# Reading an antibody interface with ribosomal protein bS16

A tyrosine near the end of a helix is the landmark of this site on small ribosomal subunit protein bS16 from Blochmanniella pennsylvanica. The binder was an antibody Fv, altered by a script one candidate at a time. All structures and binding outcomes here came from computation, not measurement.

Target sequence: MVRIRLARGGHKKTPFYHIVITDSRSARDGRFIERVGFFSPIKFSNRTGLGLRVNLERVKYWLYKGASPSDRVLKLIKNL

Starting Fv: VH: QVQLQQSGPELVKPGASVKISCKASGYTFTKYVMSWVKQRPGEGPEWIGRILPEDGDTSSTGKFKDKATLTADKSSNTAYIHLSSLTSEDSAVYFCARDDFLFFTEYWGQGTTLTVSS VL: DIQMTQSPASLSASVGEAVTITCRLSENAGFFLAWYQQKQGKSPQLLVYRADNLKEGVPSRFSGSGSGTQFSLKINSLQPEDFGTYYCQHRYGTSTTFGGGTKLEIK

Structure prediction before any mutation:
């Protein structure tokens, strides 16, 4: 099953997420098919306009291919 | 001014095949999925399947996998549905629609009436 | 398979009234649900996408709500042009399913 999810990056004190396409059969967090954006919770909550980037064309492509987005990803793209 | 222009009505005999076209304009054809929908009189719409014109990839419900073949011609911005081994159950209006998973189905063709009659 | 129950199947109402149409699903759909209006002899027209986003150009008397397994379309102050048939649509994987419809008639 192909998924669209947040993958933890950055440092422990400054959380940062890649928005990634993964195969659910992969147990390894660092492996993904494609990165389609990023999410910085701190920058996003500070309303800087810099905390979220999404390549909507690639997200739409993967949704068409049957990728299952996580609830967190769904909430992020709902506001775009 | 997105437009989806479908081919005209078809009257065919049982056992025949038909190909319905949907010509797209007003947008980049390869960037959006095209869906096909069947609607019999007095019934709700029924999704047949979809095609991504960029790579020709298709998906359809099991009910239609042996009935309908979806293709797209990028050079003419035209999507096609080919229906085979026609029976009276295939009599319906067929719509093409530009599909976007995030925005659902915003733009619809005008419909093509298919009548299968002995 | 996800089963969808759209209710009511038919509805009569007067101009100026408020009406609510519901769509219930057997499984959680998140917010991947849309509402369409269809006039006799015409193609369906998108009203609401992703549960509660009103398509540009649709009158503000239409609103969608809900998430998960239960969704509603509300029409405030019904107008003569609002009669027709309404469908919900849900997506799952690469497939999509339409509800059975609600026929809205003017009293």
């Amino acid at each position: 099953m192909v998924r669209i999810r947040l993958a933890r990056g950055g440092h422990k004190k400054t959380p940062f997420y890649h928005i990634v396409i993964t195969d659910s059969r992969s147990a390894r967090d660092g492996r993904f098919i494609e990165r389609v954006g990023f999410f910085s919770p701190i920058k996003f909550s500070n309303r800087t306009g810099l905390g979220l980037r999404v390549n909507l064309e690639r997200v739409k492509y993967w949704l068409y291919k049957g990728a299952s987005p996580s609830d967190r990803v769904l909430k992020l793209i709902k506001n775009l | 001014q997105v437009q989806l222009q479908q081919s005209g009505p078809e009257l065919v005999k049982p056992g025949a095949s038909v190909k319905i076209s949907c010509k797209a304009s007003g947008y980049t054809f390869t960037k959006y999925v095209m869906s096909w929908v069947k609607q019999r009189p007095g019934e709700g719409p029924e999704w047949i399947g979809r095609i991504l014109p960029e790579d020709g990839d298709t998906s359809s419900t099991g009910k239609f996998k042996d009935k309908a073949t979806l293709t797209a011609d990028k050079s003419s911005n035209t999507a096609y549905i080919h229906l085979s081994s026609l029976t009276s159950e295939d009599s319906a209006v067929y719509f093409c629609a530009r599909d976007d998973f995030l925005f659902f189905t915003e733009y619809w063709g005008q419909g093509t009436t298919l009548t299968v009659s002995s | 398979d996800i089963q969808m129950t759209q209710s009511p199947a038919s509805l009569s109402a007067s101009v100026g009234e408020a009406v609510t149409i519901t769509c219930r699903l057997s499984e959680n759909a998140g917010f991947f649900l849309a509402w369409y209006q269809q006039k006799q002899g015409k193609s369906p027209q998108l009203l609401v996408y992703r549960a509660d986003n009103l398509k540009e150009g649709v009158p503000s008397r239409f609103s969608g709500s809900g998430s998960g397994t239960q969704f509603s379309l509300k029409i405030n102050s019904l107008q003569p042009e609002d009669f027709g048939t309404y469908y919900c649509q849900h997506r799952y994987g690469t497939s999509t399913t339409f509800g059975g419809g609600t026929k809205l008639e003017i009293k």

Binder residues carry HC (heavy chain) or LC (light chain), and residues without a prefix belong to the target. Numbering runs sequentially along each chain, not by an antibody scheme.

That tyrosine, Y64, shares a helix with E57, K60, Y61, L63 and K65, which faced the heavy chain at the start. The light chain met L74 and K78 on a second helix. Each candidate was compared with the parent sequence, meaning the best design up to that point.

## Candidate 1: HC D57G + LC D52T

Predicted affinity following HC D57G + LC D52T turned out lower. HC D57 in CDR-H2 had formed a salt bridge with K65 and a backbone hydrogen bond to Y64, while LC D52 in CDR-L2 had paired with K78. The variant could not be placed reliably. Losing the negative charges opposite these lysines was a plausible cause, and the parent sequence stayed.

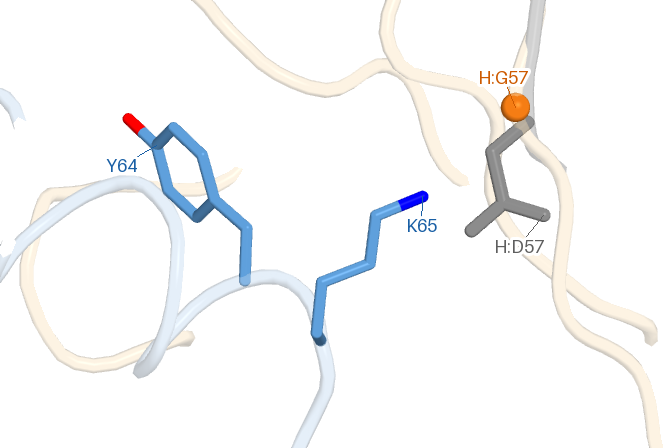
HC D57G beside Y64 and K65, with the old side chain in gray, the new one in orange and target residues in blue. Throughout, dashed lines are the polar contacts of just the one model drawn; only those that persist from model to model count as bonds in the text.

## Candidate 2: LC F31W + LC F32Y

The computed outcome of LC F31W + LC F32Y was a loss of binding. Both CDR-L1 phenylalanines had rested on L74, and LC F31 also on K78. A larger ring or an added hydroxyl may have fitted this greasy patch poorly, but no dependable pose emerged to show it. The pair was dropped.

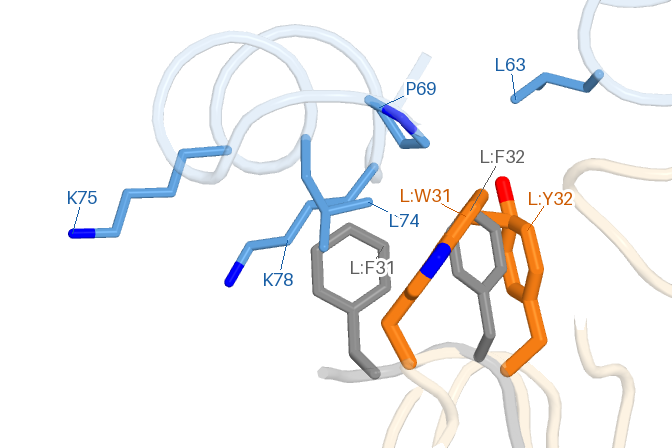
LC F31W and LC F32Y with L63, P69, L74, K75 and K78.

## Candidate 3: HC I51A + LC R50L

With HC I51A + LC R50L in place, the Fv was predicted to bind more loosely. HC I51 in CDR-H2 had only grazed Y64, and LC R50 in CDR-L2 had brushed I77, K78 and L80. Such faint contacts did not explain the loss, and the variant's position was uncertain. Neither substitution was kept.

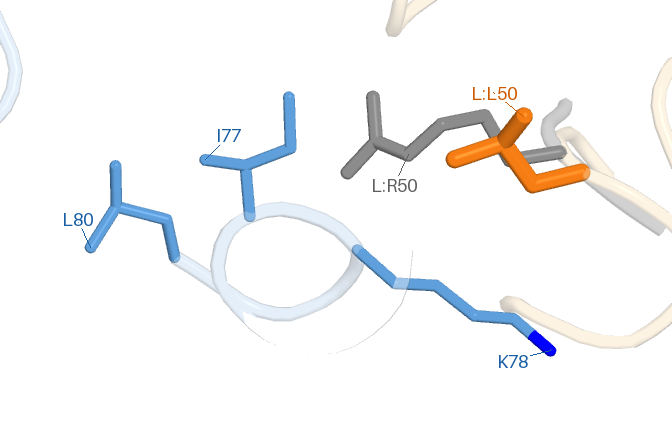
LC R50L near I77, K78 and L80.

## Candidate 4: HC K31S + LC G30H

In the HC K31S + LC G30H variant, modelled recognition of the target was far better. In CDR-H1, HC S31 gave up the lysine's salt bridge to E57 and hardly reached that residue. In CDR-L1, the glycine had made no steady contact, whereas LC H30 lay against L74. LC R50 also gained a backbone hydrogen bond to K78.

Extra cover over L74 may have outweighed the lost charge pair, though the substitutions were never separated. This became the parent sequence.

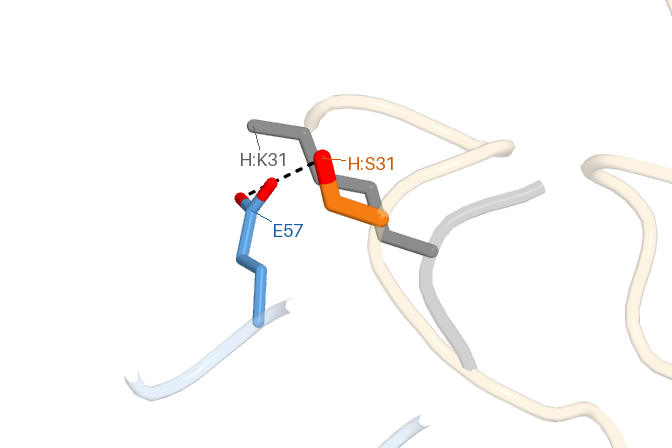
HC K31S opposite E57.

## Candidate 5: HC D99H + HC F103L

Computed affinity after HC D99H + HC F103L was much lower. HC D99 in CDR-H3 had nestled against Y64 and hydrogen-bonded to it, including through backbone, but histidine scarcely touched it. HC F103 had merely skimmed K60 and L80, and leucine skimmed only K60. The lost grip on Y64 looked the likelier cause, and the pair was discarded.

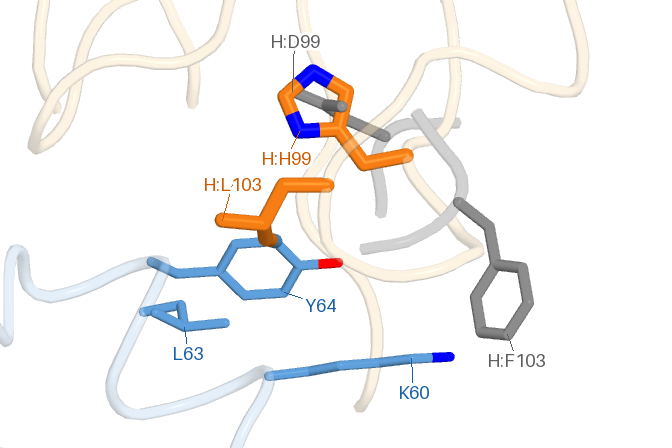
HC D99H and HC F103L with K60, L63 and Y64, the old binder laid onto the new pose.

## Candidate 6: HC V33A + HC R50G

HC V33A + HC R50G led to a predicted loss of binding. Alanine in CDR-H1 still sat against Y64, as valine had. HC R50 in CDR-H2 had donated a hydrogen bond to the Y64 backbone, which glycine, with no side chain, could not replace. That pointed to HC R50G as the likelier liability. The parent sequence was unchanged.

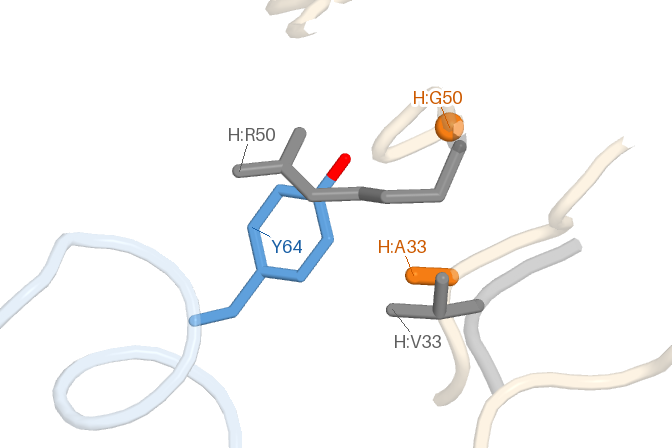
HC V33A and HC R50G around Y64.

## Candidate 7: HC V33A + HC E54Y

Carrying HC V33A + HC E54Y, the Fv was expected to bind more tightly. HC A33 again preserved the contact with Y64. In CDR-H2, HC E54 had lightly touched R58 and Y61, and tyrosine touched only Y61, just as lightly, so the contacts did not account for the gain. Both substitutions were carried forward, and the tolerance of alanine here strengthened the case against HC R50G.

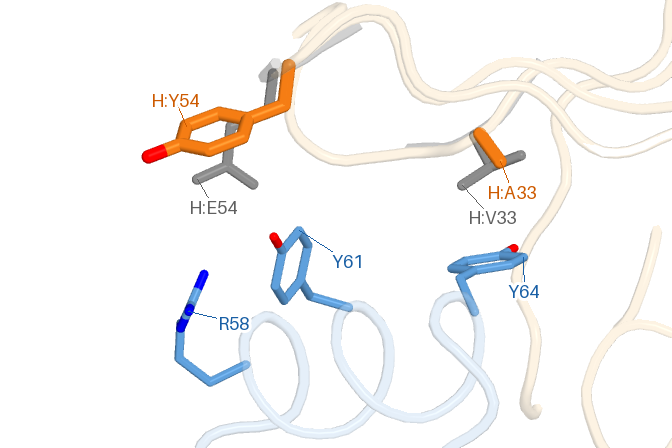
HC V33A and HC E54Y with R58, Y61 and Y64.

## Candidate 8: LC F32V + LC R50Y

Predicted recognition was far poorer in the LC F32V + LC R50Y variant. Valine hardly reached L74, which the phenylalanine had covered. LC R50 had been hydrogen-bonding to the backbones of K78 and L80, an arrangement suited to arginine's long, donor-rich side chain. Tyrosine only leaned on K78.

HC D99 also lost a hydrogen bond and its packing with Y64. New contacts from HC Y54 and HC L102 apparently did not compensate, and the candidate was set aside.

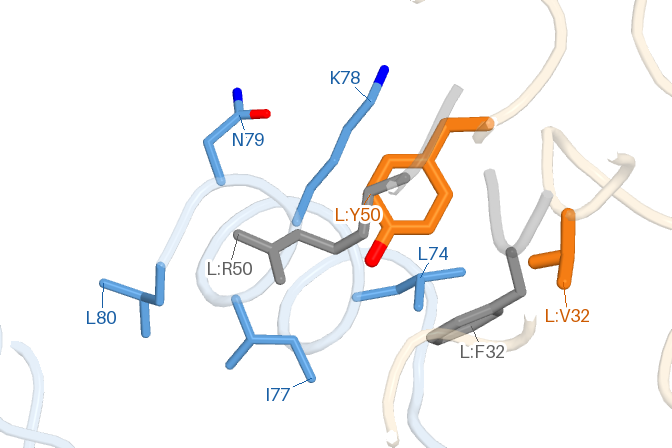
LC F32V and LC R50Y with L74, I77, K78, N79 and L80.

## Candidate 9: HC D55T + HC D57Q

Modelled affinity following HC D55T + HC D57Q fell sharply. Both CDR-H2 aspartates had formed salt bridges with K65, and HC D57 had also lain against it. No trustworthy pose was found for the variant. Threonine and glutamine are polar but neutral, which suggested that the charge itself mattered. The aspartates stayed.

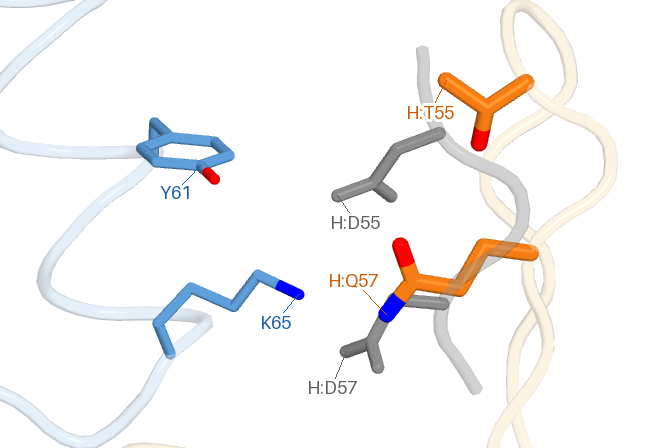
HC D55T and HC D57Q near Y61 and K65.

## Candidate 10: HC L102W + LC R50Y

The predicted result of HC L102W + LC R50Y was a large loss of binding. In CDR-H3, leucine had contacted K60 and L63, while tryptophan contacted L63 and I77. LC Y50 lost the arginine's hydrogen bonds and barely met K78.

The heavy chain picked up contacts with L56, K60 and L63, but hydrogen bonds from HC S31 to E57 and HC D99 to Y64 disappeared. Added bulk seemed a poor trade for these polar links, and neither substitution was retained.

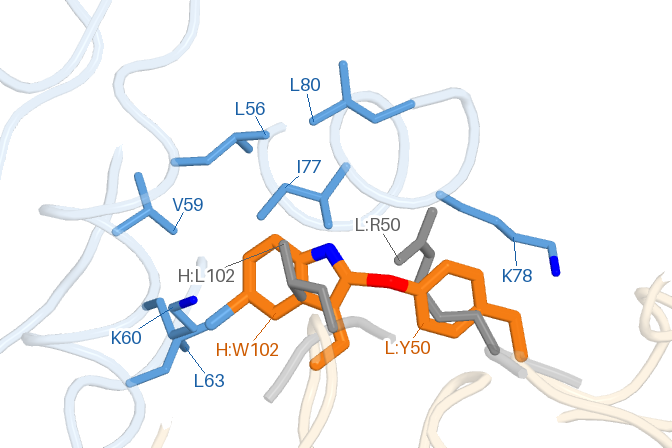
HC L102W and LC R50Y with L56, V59, K60, L63, I77, K78 and L80.

## Candidate 11: HC D55W + HC D57A

Once HC D55W + HC D57A was introduced, the modelled Fv held the target more loosely. Tryptophan found Y61 and alanine stayed at the fringe of K65, but the salt bridges were gone. The drop was smaller than in candidate 9, perhaps because the new aromatic contact repaid part of the cost. The parent sequence stood.

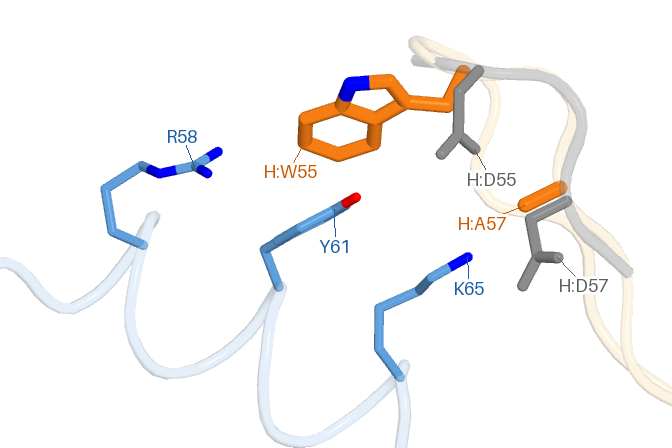
HC D55W and HC D57A with R58, Y61 and K65.

## Candidate 12: HC D57W + HC D99W

With HC D57W + HC D99W, computed recognition was much poorer. HC W57 lay against Y64 and K65 but could form no salt bridge. HC W99 kept only the backbone hydrogen bond to Y64. Across the interface, LC F31 left I77 and LC R50 lost part of its hold on K78, hinting that the bulky rings had shifted the whole Fv. The pair was rejected.

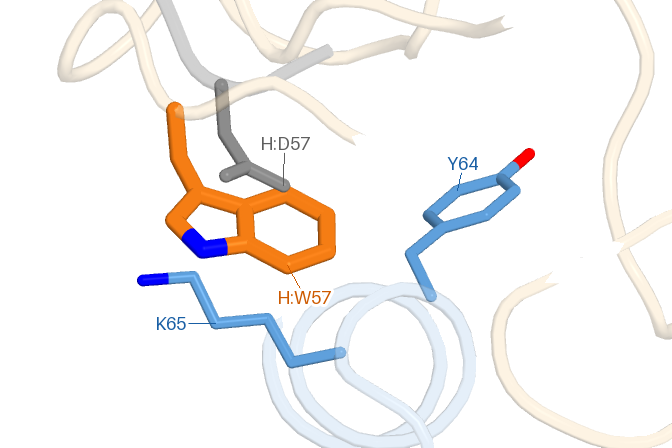
HC D57W beside Y64 and K65.

## Candidate 13: HC D55F + LC D52Q

Expected affinity after HC D55F + LC D52Q was far lower. The aspartates had paired with K65 and K78, respectively. Phenylalanine made no lasting contact, glutamine only brushed K78, and LC R50 loosened on K78 too. As in candidate 1, removing acids opposite both lysines appeared costly, so neither substitution was kept.

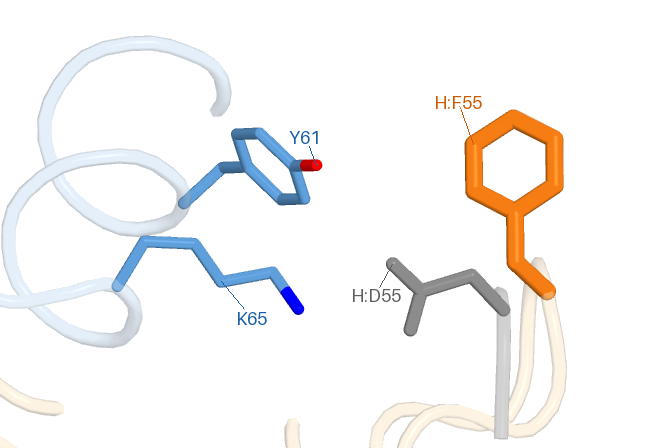
HC D55F near Y61 and K65.

## Candidate 14: HC F103L + LC F32W

HC F103L + LC F32W produced no real change in predicted binding. Leucine gave up the phenylalanine's contact with K60, while tryptophan still covered L74. Unless opposing effects cancelled, both positions had some latitude, which further implicated HC D99H in candidate 5. The parent sequence was retained.

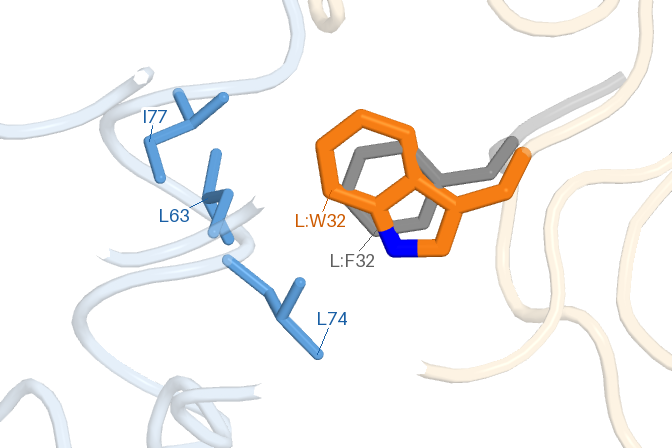
LC F32W with L63, L74 and I77.

## Candidate 15: LC F32L + LC R50Y

The Fv bearing LC F32L + LC R50Y was predicted to bind more weakly. Leucine stayed against L74, but LC Y50 again touched K78 without the arginine's hydrogen bonds. Despite new heavy-chain contacts with L56, K60 and L63, HC D100 lost its K60 salt bridge and HC D99 a hydrogen bond to Y64.

This candidate was dropped, yet it fared better than candidate 8, which differed only in having LC V32. Leucine's longer reach toward L74 was the likely reason.

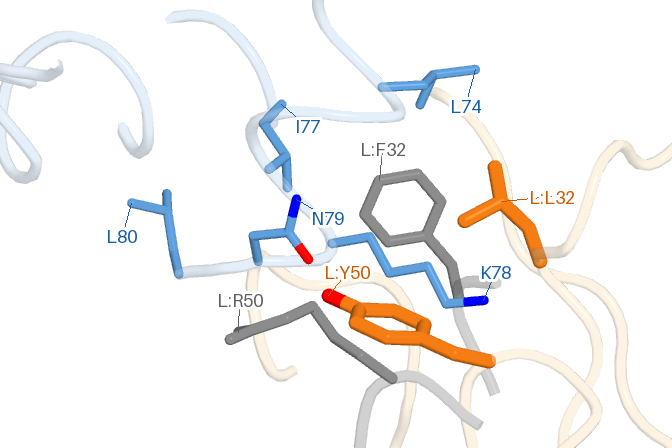
LC F32L and LC R50Y with L74, I77, K78, N79 and L80.

## Candidate 16: HC F101Y + HC F103V

In the HC F101Y + HC F103V variant, predicted recognition was better. HC Y101 in CDR-H3 preserved the phenylalanine's packing against K60, L63 and Y64 and its backbone hydrogen bond to Y64. HC V103 withdrew from K60, while HC Y54 settled onto Y61. A subtle repositioning may have helped, but the contacts did not single out either substitution. Both entered the parent sequence.

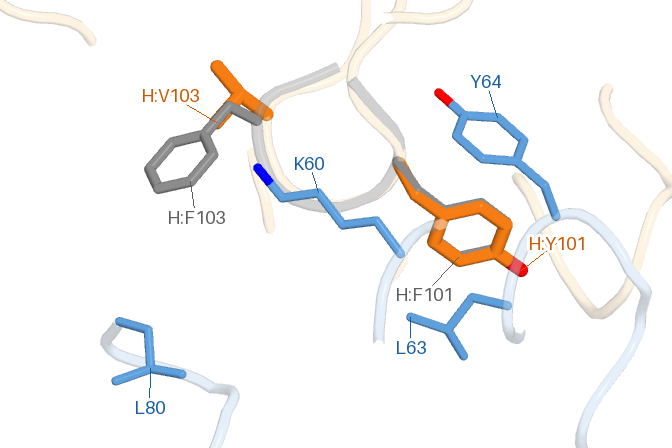
HC F101Y and HC F103V with K60, L63, Y64 and L80.

## Candidate 17: HC R50Y + HC Y54W

Computed affinity following HC R50Y + HC Y54W was essentially unchanged. HC Y50, unlike the earlier glycine, reproduced the arginine's packing on Y64 and its hydrogen bond to that backbone. HC W54 reached Y64 as well as Y61. However, HC L52 and HC D55 lost contacts with Y61, and HC D57 no longer lay against K65. Gains and losses seemed to balance, and the parent sequence stayed.

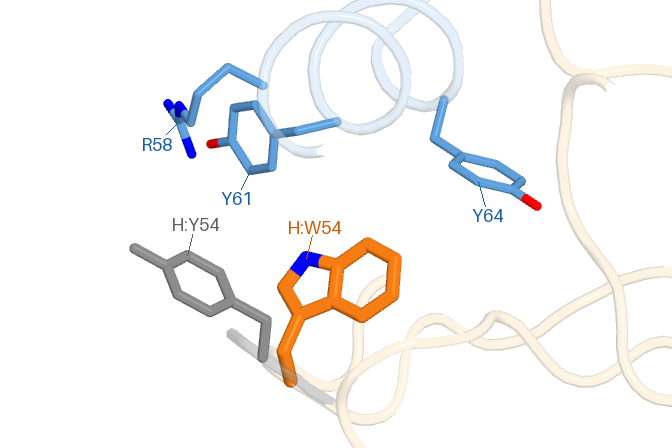
HC Y54W with R58, Y61 and Y64.

## What the predictions favor

The best design was candidate 16, carrying HC K31S + HC V33A + HC E54Y + HC F101Y + HC F103V + LC G30H. It had a confidently modelled interface and was predicted to bind far better than the start.

Final Fv: VH: QVQLQQSGPELVKPGASVKISCKASGYTFTSYAMSWVKQRPGEGPEWIGRILPYDGDTSSTGKFKDKATLTADKSSNTAYIHLSSLTSEDSAVYFCARDDYLVFTEYWGQGTTLTVSS VL: DIQMTQSPASLSASVGEAVTITCRLSENAHFFLAWYQQKQGKSPQLLVYRADNLKEGVPSRFSGSGSGTQFSLKINSLQPEDFGTYYCQHRYGTSTTFGGGTKLEIK

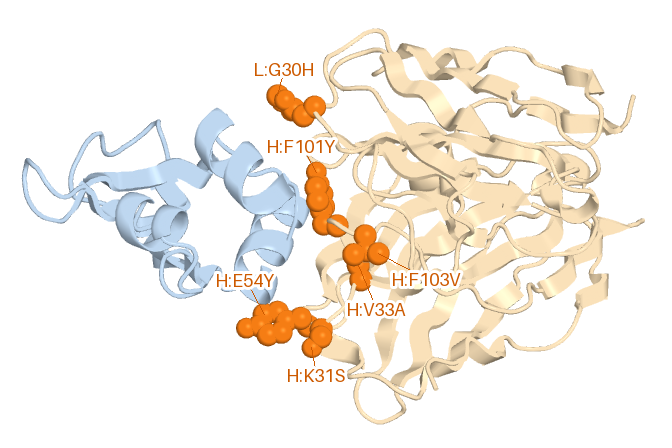
The final complex, with the target in pale blue, the binder in pale orange and side chains that differ from the start as orange spheres.

Substitutions always came in pairs, so preferences at single positions remain inferences. The predictions favored surrounding Y64 with both packing and hydrogen bonds: aspartate at HC 99, an aromatic ring at HC 101 and a long hydrogen-bond donor, arginine or tyrosine, at HC 50. Alanine sufficed at HC 33, while HC L52 and HC Y54 covered neighboring Y61.

Around that center, the models favored acids facing the lysines, with HC D55 and HC D57 at K65, HC D100 at K60 and LC D52 at K78. L74 suited the rings of LC H30, LC F31 and LC F32, and the backbone of K78 and L80 suited arginine at LC 50. The salt bridge to E57 and the ring at HC 103 appeared dispensable.

The changes to avoid, by these predictions, were neutralizing the acids opposite K65 and K78, shrinking HC R50 to glycine or LC F32 to valine, and trading HC D99 or LC R50 for side chains that cannot keep their hydrogen bonds.